Researcher: The target is the phosphocarrier protein HPr from Lacrimispora: MKTFDYTVKGQSGIHARPAVKLAMESQKYKSKIMIFLDGKIADASDVMAIMEMNIKFGDIIKVEMTGADEELAYKNLRNFLLNNLPN

The starting nanobody, numbered sequentially along its chain, is: QVQLQESGGGLVQAGGSLRLSCAASGTTFSAYFMGWYRQAPGKERELVAGIFSDGDAEYADSVKSRFTISRDNAKNTVYLQMNSLKPEDTAVYYCAAILVGGGVRSYWGQGTQVTVSS

Predicted structure:
Amino acid sequence: MKTFDYTVKGQSGIHARPAVKLAMESQKYKSKIMIFLDGKIADASDVMAIMEMNIKFGDIIKVEMTGADEELAYKNLRNFLLNNLPN
Amino acid sequence: QVQLQESGGGLVQAGGSLRLSCAASGTTFSAYFMGWYRQAPGKERELVAGIFSDGDAEYADSVKSRFTISRDNAKNTVYLQMNSLKPEDTAVYYCAAILVGGGVRSYWGQGTQVTVSS
């Protein structure tokens, strides 16, 4: 299992457009990818679940990856969040 | 209340093309995102392509450059043009609409079968 924290930089949080992009990236991996915020849990490949988390600017989400390709998912998803979810 | 109806599925030879249509209807229709998902037997449902209310589109890497999503606001319809089809594209294709405002709601069509033979 691989995990990292991410501080949300987009001023509008992870709303519909970033949620779609995150879900499309997450579905590339065989690993199960889960997002945690304040006791809420969402599958990172599920656009509706991500949007229902109501993730805001400055929130710190925990991302957890478990599976055969978890090292690849960790590297790529961490870079994706840092570089591809601008406001 | 939104209702979605897919059409255009069928059997096609590898390398061929199909155009899927998703007509939206209901008492009030307001979609911030409309997307095409697919599910092959024994696999998880995959978001293939989506289009936002401003016309911006997103594609899964597996279909980039081969599939094009578009919308016709006058007909309240979203299209998925599928070119250079492969057997791996065989699945039931579902249209979905996501509405945001006072909560997040989703609406799904019944699906249309796409079968690509070698």

Where does it sit?

Modeller: On a largely helical face, where target Ala16, Val20, Met24, Val47, Met48 and Met51 offer nonpolar surface, bordered by charged Arg17, Lys21 and Lys28. Binder CDR2 lies over the first helix, CDR3 reaches the second, and CDR1 and the framework also make contact. All structures and binding effects here are a model's presumably reasonable guesses, not measurements.

Researcher: With that design as the baseline, does F52D undermine what it does well?

Modeller: Yes, severely, in the prediction. Binder Phe52, in CDR2, lies against target Ala16, Arg17 and Val20, whereas the mutant has no reliable placement. Aspartate probably covers too little of this patch and is costly to bury, even beside an arginine.

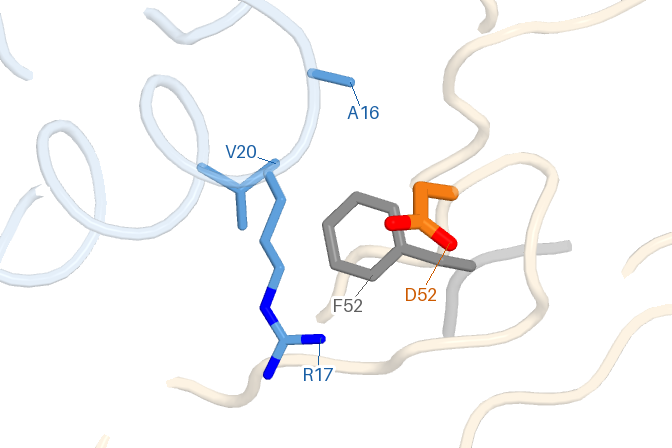
F52D beside target Ala16, Arg17 and Val20, with the old side chain gray, the new one orange and target residues blue. Each close-up shows one of several predicted models, with close polar atoms joined by dashes; the text counts only contacts that most of the models share.

Researcher: What does F52I do to affinity?

Modeller: It reduces predicted affinity. Isoleucine keeps target Ala16 and Arg17 but loses Val20. Being hydrophobic seems insufficient without the ring's reach.

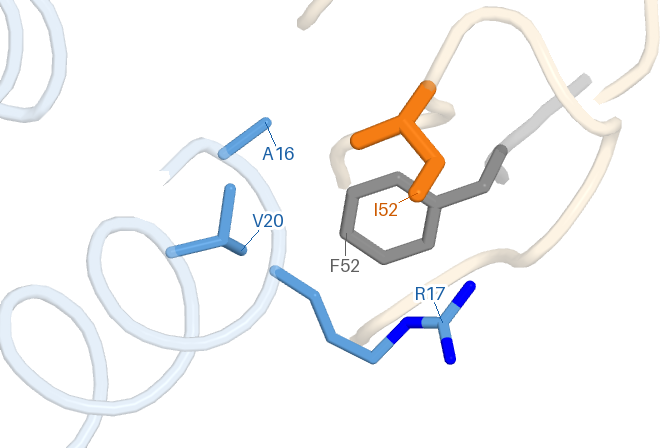
F52I with target Ala16, Arg17 and Val20.

Researcher: Does F52R make the association less stable?

Modeller: Yes, much less stable as modelled, with no trustworthy arrangement of the complex. Arginine replaces the ring with a positive charge near target Arg17, which plausibly adds repulsion to lost packing.

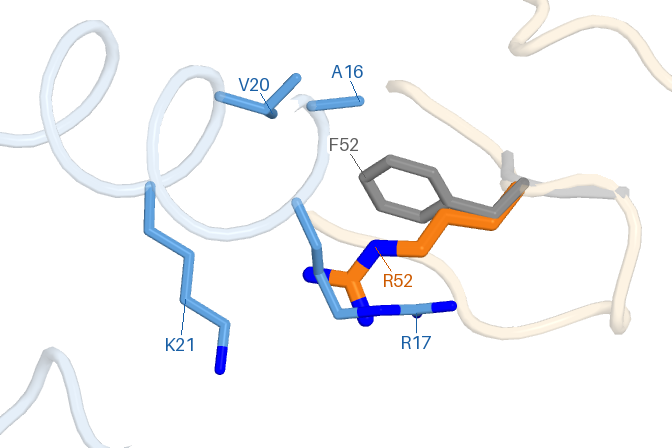
F52R laid onto the earlier design's pose, with target Ala16, Arg17, Val20 and Lys21.

Researcher: Is the effect of A57T positive, negative or null?

Modeller: Positive, by prediction, so it enters the baseline. Neither residue at this CDR2 position touches the target consistently. Elsewhere, binder Val104 gains target Glu52 while binder Ile98 loosens from target Met51. These shifts don't explain the gain.

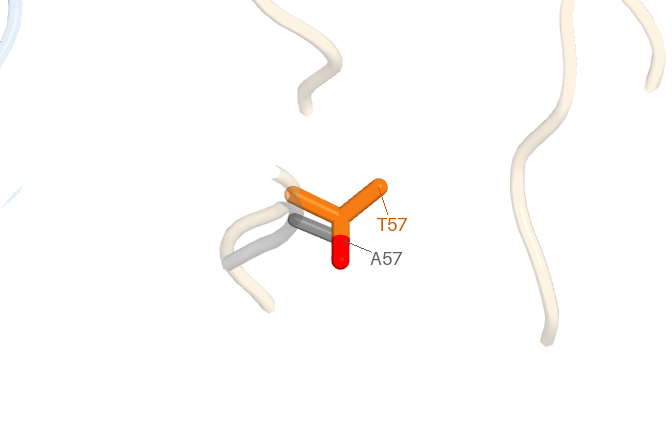
A57T, with no target residue close enough to draw.

Researcher: Does F52L+E58D+L99I+R105Y undermine the baseline?

Modeller: Yes, predicted binding weakens. Binder Leu52 loses target Val20, as isoleucine did. In CDR2, the shorter Asp58 keeps the salt bridge to target Lys21 but loses target Met24. In CDR3, position 99 stays out of contact and Tyr105 gives up a faint touch on target Met48. Binder Phe33 gains target Val47 and Met48, but no single mutation can be blamed for the net loss.

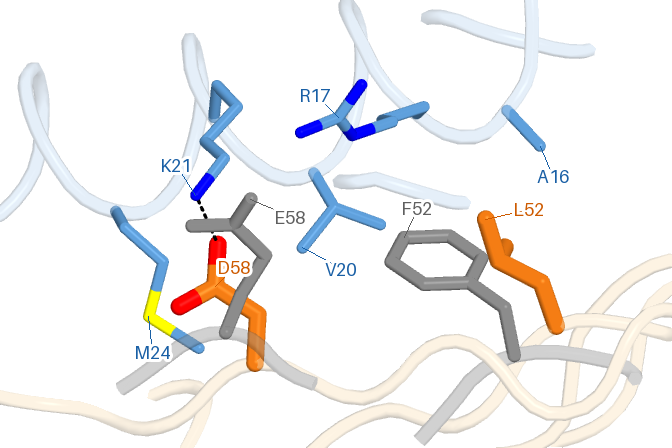
E58D and F52L with target Ala16, Arg17, Val20, Lys21 and Met24.

Researcher: What does I98V do to affinity?

Modeller: It lowers predicted affinity sharply. Binder Ile98, in CDR3, only grazes target Val47 and Met51, while valine settles against Met48 and Met51. Binder Phe33 gains those methionines too, but binder Val104 loses target Met48 and binder Asp61 loses packing with target Lys28. The interface rearranges, though that hardly explains so large a drop.

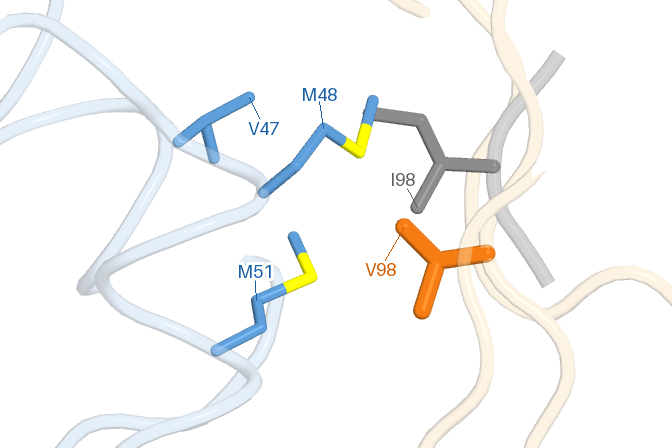
I98V with target Val47, Met48 and Met51.

Researcher: Does E58W destabilize the association?

Modeller: Yes, greatly, according to the model, which cannot place the mutant reliably. Binder Glu58 lies along target Val20, Lys21 and Met24 and pairs with the lysine's charge. Tryptophan removes that pairing and may be too bulky here.

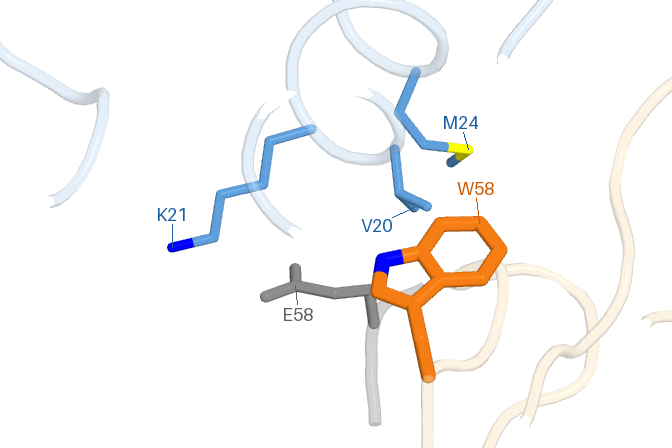
E58W with target Val20, Lys21 and Met24.

Researcher: Is D56N positive, negative or null for affinity?

Modeller: Negative, as computed. Binder Asp56, in CDR2, forms a salt bridge with target Arg17, which asparagine merely rests against. The shape is nearly unchanged, so the likely cause is losing the charge with little in return.

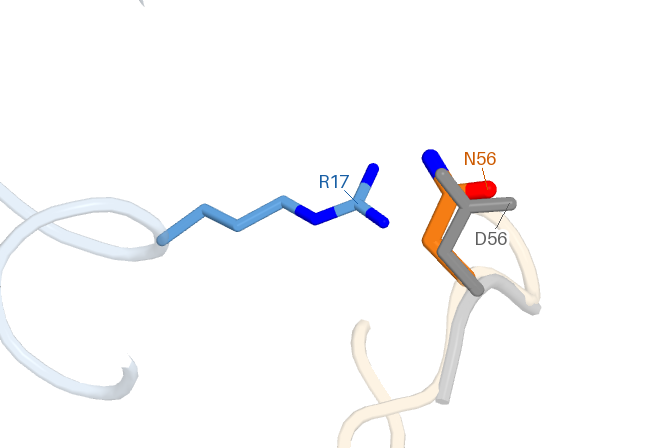
D56N with target Arg17.

Researcher: Does F33Y+F52P+R105N+S106H undercut the baseline?

Modeller: Yes, heavily, in the prediction, and no dependable complex emerges. The mutations alter binder Phe33 in CDR1, which touches target Val20, the Phe52 ring, and CDR3 residues beside target Met48. Losing the ring is a reasonable suspect, but the effects can't be separated.

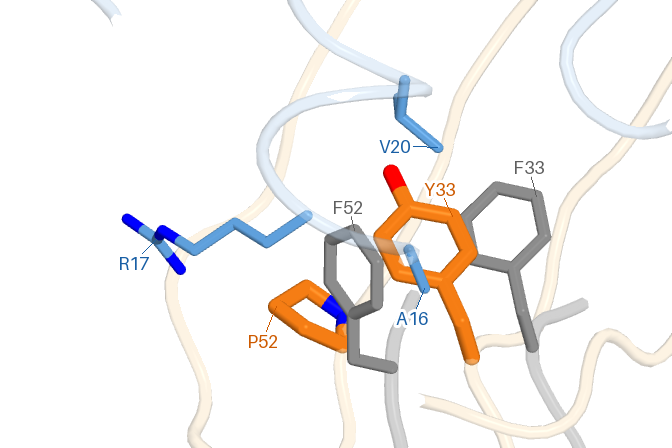
F52P and F33Y with target Ala16, Arg17 and Val20.

Researcher: How does Y59I affect affinity?

Modeller: Predicted affinity falls. Both residues at this CDR2 position only brush target Met24, so direct contacts don't account for it. The tyrosine may support the binder's own structure.

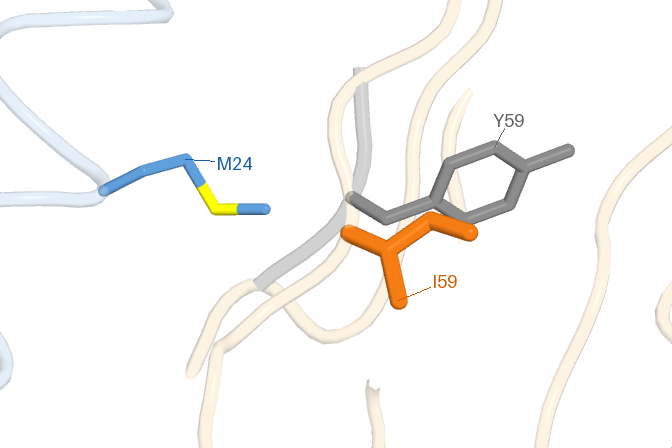
Y59I with target Met24.

Researcher: Does G50V make the association less stable?

Modeller: No, the modelled association becomes more stable, and the baseline takes it on. Binder Gly50, in CDR2, scarcely reaches target Met24. Valine meets target Val20, and binder Phe33 gains target Ala16 and Val47. A small hydrophobic side chain appears to fill space that glycine leaves empty.

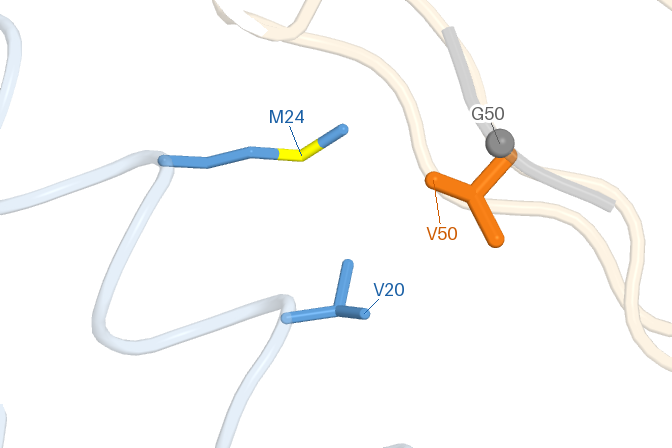
G50V with target Val20 and Met24.

Researcher: On this baseline, is I98V positive, negative or null?

Modeller: About null, by prediction, so isoleucine stays. Binder Ile98 now contacts target Met48; valine adds Met51, while binder Phe33 loses target Ala16. The same mutation was very costly before G50V, so its effect seems to depend on the surrounding packing.

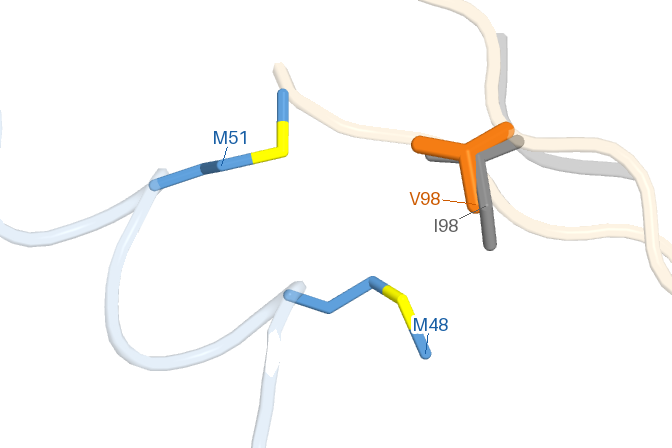
I98V with target Met48 and Met51.

Researcher: Does E58N undermine the baseline?

Modeller: No, it keeps pace in the prediction, though it isn't adopted. Asparagine retains target Val20 and Met24 but loses Lys21. That salt bridge looks dispensable here, which suggests tryptophan's trouble was more bulk than missing charge.

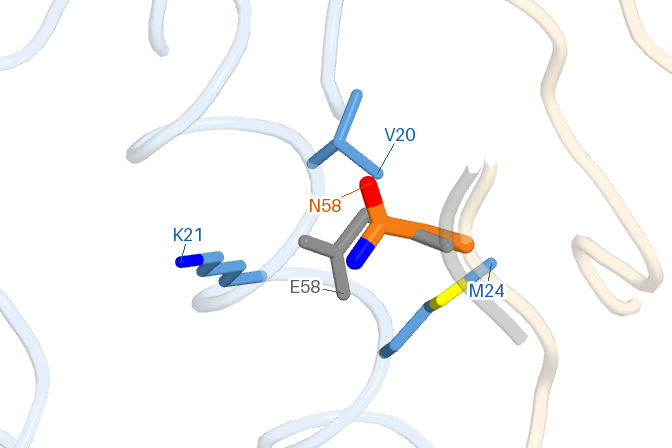
E58N with target Val20, Lys21 and Met24.

Researcher: What does T28I+D56W+E58N+V104G do to affinity?

Modeller: It raises predicted affinity, and this becomes the baseline. Binder Trp56 trades the salt bridge for contact along target Arg17 and Lys21, whose long side chains can suit an aromatic ring. Binder Asn58 keeps only target Met24. Binder Gly104 gives up valine's packing with target Met48, Met51 and Glu52, and makes a backbone hydrogen bond to that glutamate. Binder position 28, in CDR1, stays out of contact. E58N alone was neutral, but none of the others is isolated, so the credit is shared.

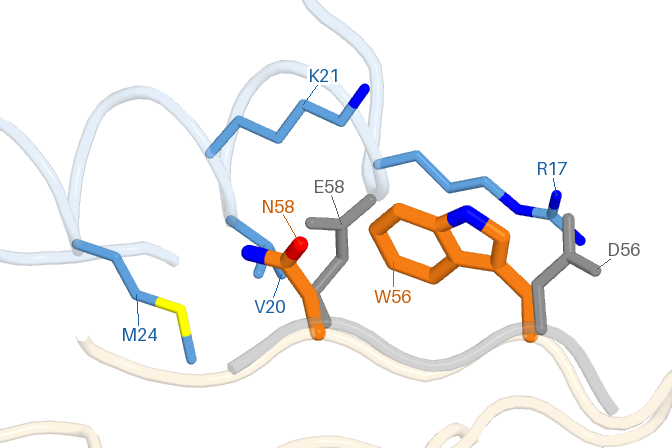
E58N and D56W with target Arg17, Val20, Lys21 and Met24.

Researcher: Does V50T make the association less stable?

Modeller: Yes, far less stable as modelled. Threonine still touches target Val20, though binder Glu46, in the framework, loses target Gln27. Threonine is shaped like valine with a hydroxyl replacing a methyl, so burying a polar group against nonpolar surface is the probable cost.

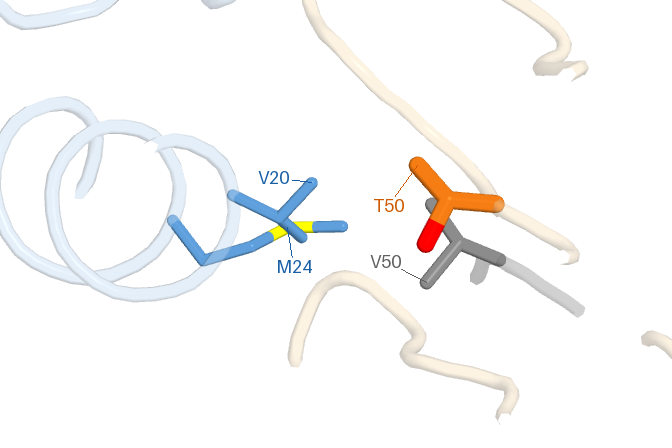
V50T with target Val20 and Met24.

Researcher: Is F33P+F52Y+N58T+S106I positive, negative or null?

Modeller: Strongly negative in the prediction, with no credible docking. Proline removes the binder Phe33 ring, which now spans target Ala16, Val20 and Met51, and may distort CDR1. The other mutations alter contacts with the first helix and target Met48, so the cause remains open.

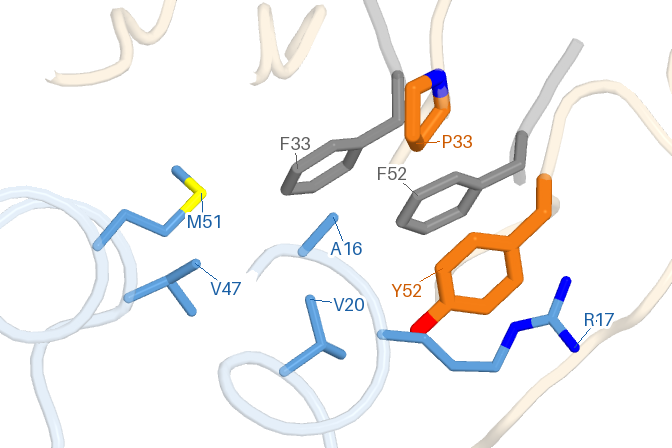
F52Y and F33P with target Ala16, Arg17, Val20, Val47 and Met51.

Researcher: Does F52I+Y59V+I98L+G104Y undermine the baseline?

Modeller: Yes, predicted binding is much weaker. Binder Ile52 again misses target Val20, and Val59, like tyrosine, just skims target Met24. Binder Leu98 adds target Met51, while Tyr104 replaces the backbone hydrogen bond with packing against target Met51 and Glu52. F52I was unfavorable alone and probably contributes, but its share is unknown.

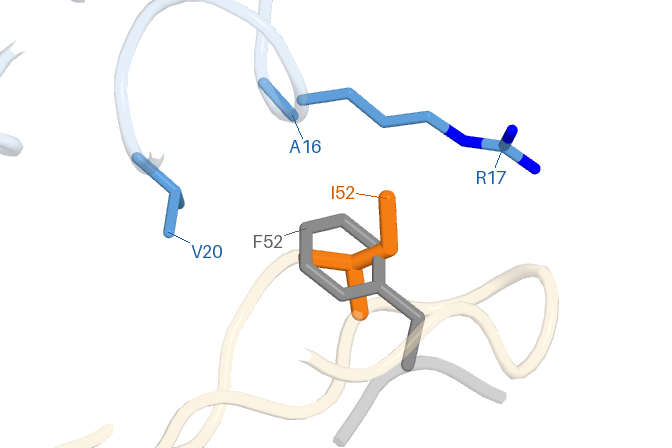
F52I with target Ala16, Arg17 and Val20.

Researcher: What does F52Y alone do to affinity?

Modeller: It greatly reduces predicted affinity. Tyrosine keeps target Ala16, Arg17 and Val20 and adds hydrogen bonds to the backbone of Ala16 and Arg17. However, binder Phe33 shifts from target Ala16 to Val47, and binder Glu46 loses target Gln27. Perhaps accommodating the hydroxyl costs more than its bonds repay; the contacts don't settle it.

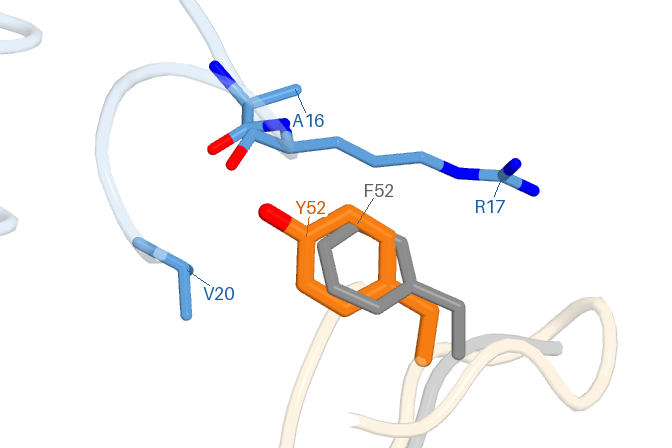
F52Y with target Ala16, Arg17 and Val20.

Researcher: Which design comes out best overall?

Modeller: The one carrying T28I+G50V+D56W+A57T+E58N+V104G, predicted to bind far better than the start, with a confidently modelled interface: QVQLQESGGGLVQAGGSLRLSCAASGTIFSAYFMGWYRQAPGKERELVAVIFSDGWTNYADSVKSRFTISRDNAKNTVYLQMNSLKPEDTAVYYCAAILVGGGGRSYWGQGTQVTVSS

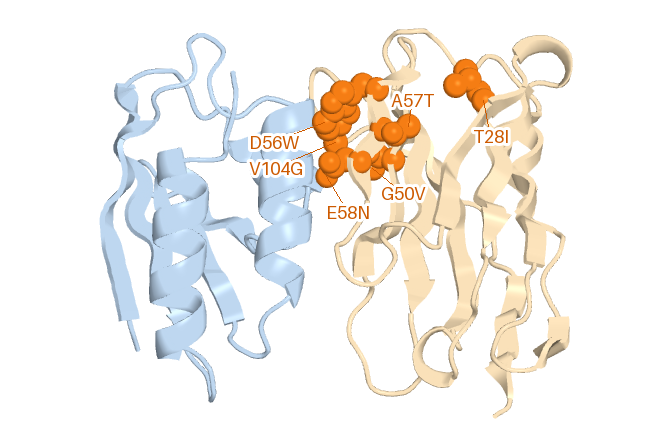
The final complex, target pale blue and binder pale orange, with side chains that differ from the start as orange spheres.

Researcher: So what does this target want from a binder?

Modeller: The predictions favor a close nonpolar fit around target Ala16 and Val20, supplied by binder Phe52, Val50 and Phe33. Position 52 prefers phenylalanine to every replacement tried, and position 50 prefers valine to glycine or threonine.

Around that core, binder Asp54 pairs with target Arg17 and binder Asp61 with target Lys28, while binder Leu47 meets target Met24 and hydrogen bonds through the backbone with Gln27; none of these was mutated. Binder Ile98 and Ser106 cover target Met48. Trp56 and Gly104 are favored as part of a combination, position 58 accepts glutamate or asparagine, and Thr57 and Tyr59 are preferred for reasons the contacts don't reveal.

The predictions argue against charges or hydroxyls at binder positions in the core where they were tried, tryptophan at 58, and simply neutralizing Asp56. They also warn that extra contacts, even hydrogen bonds, need not mean a better fit.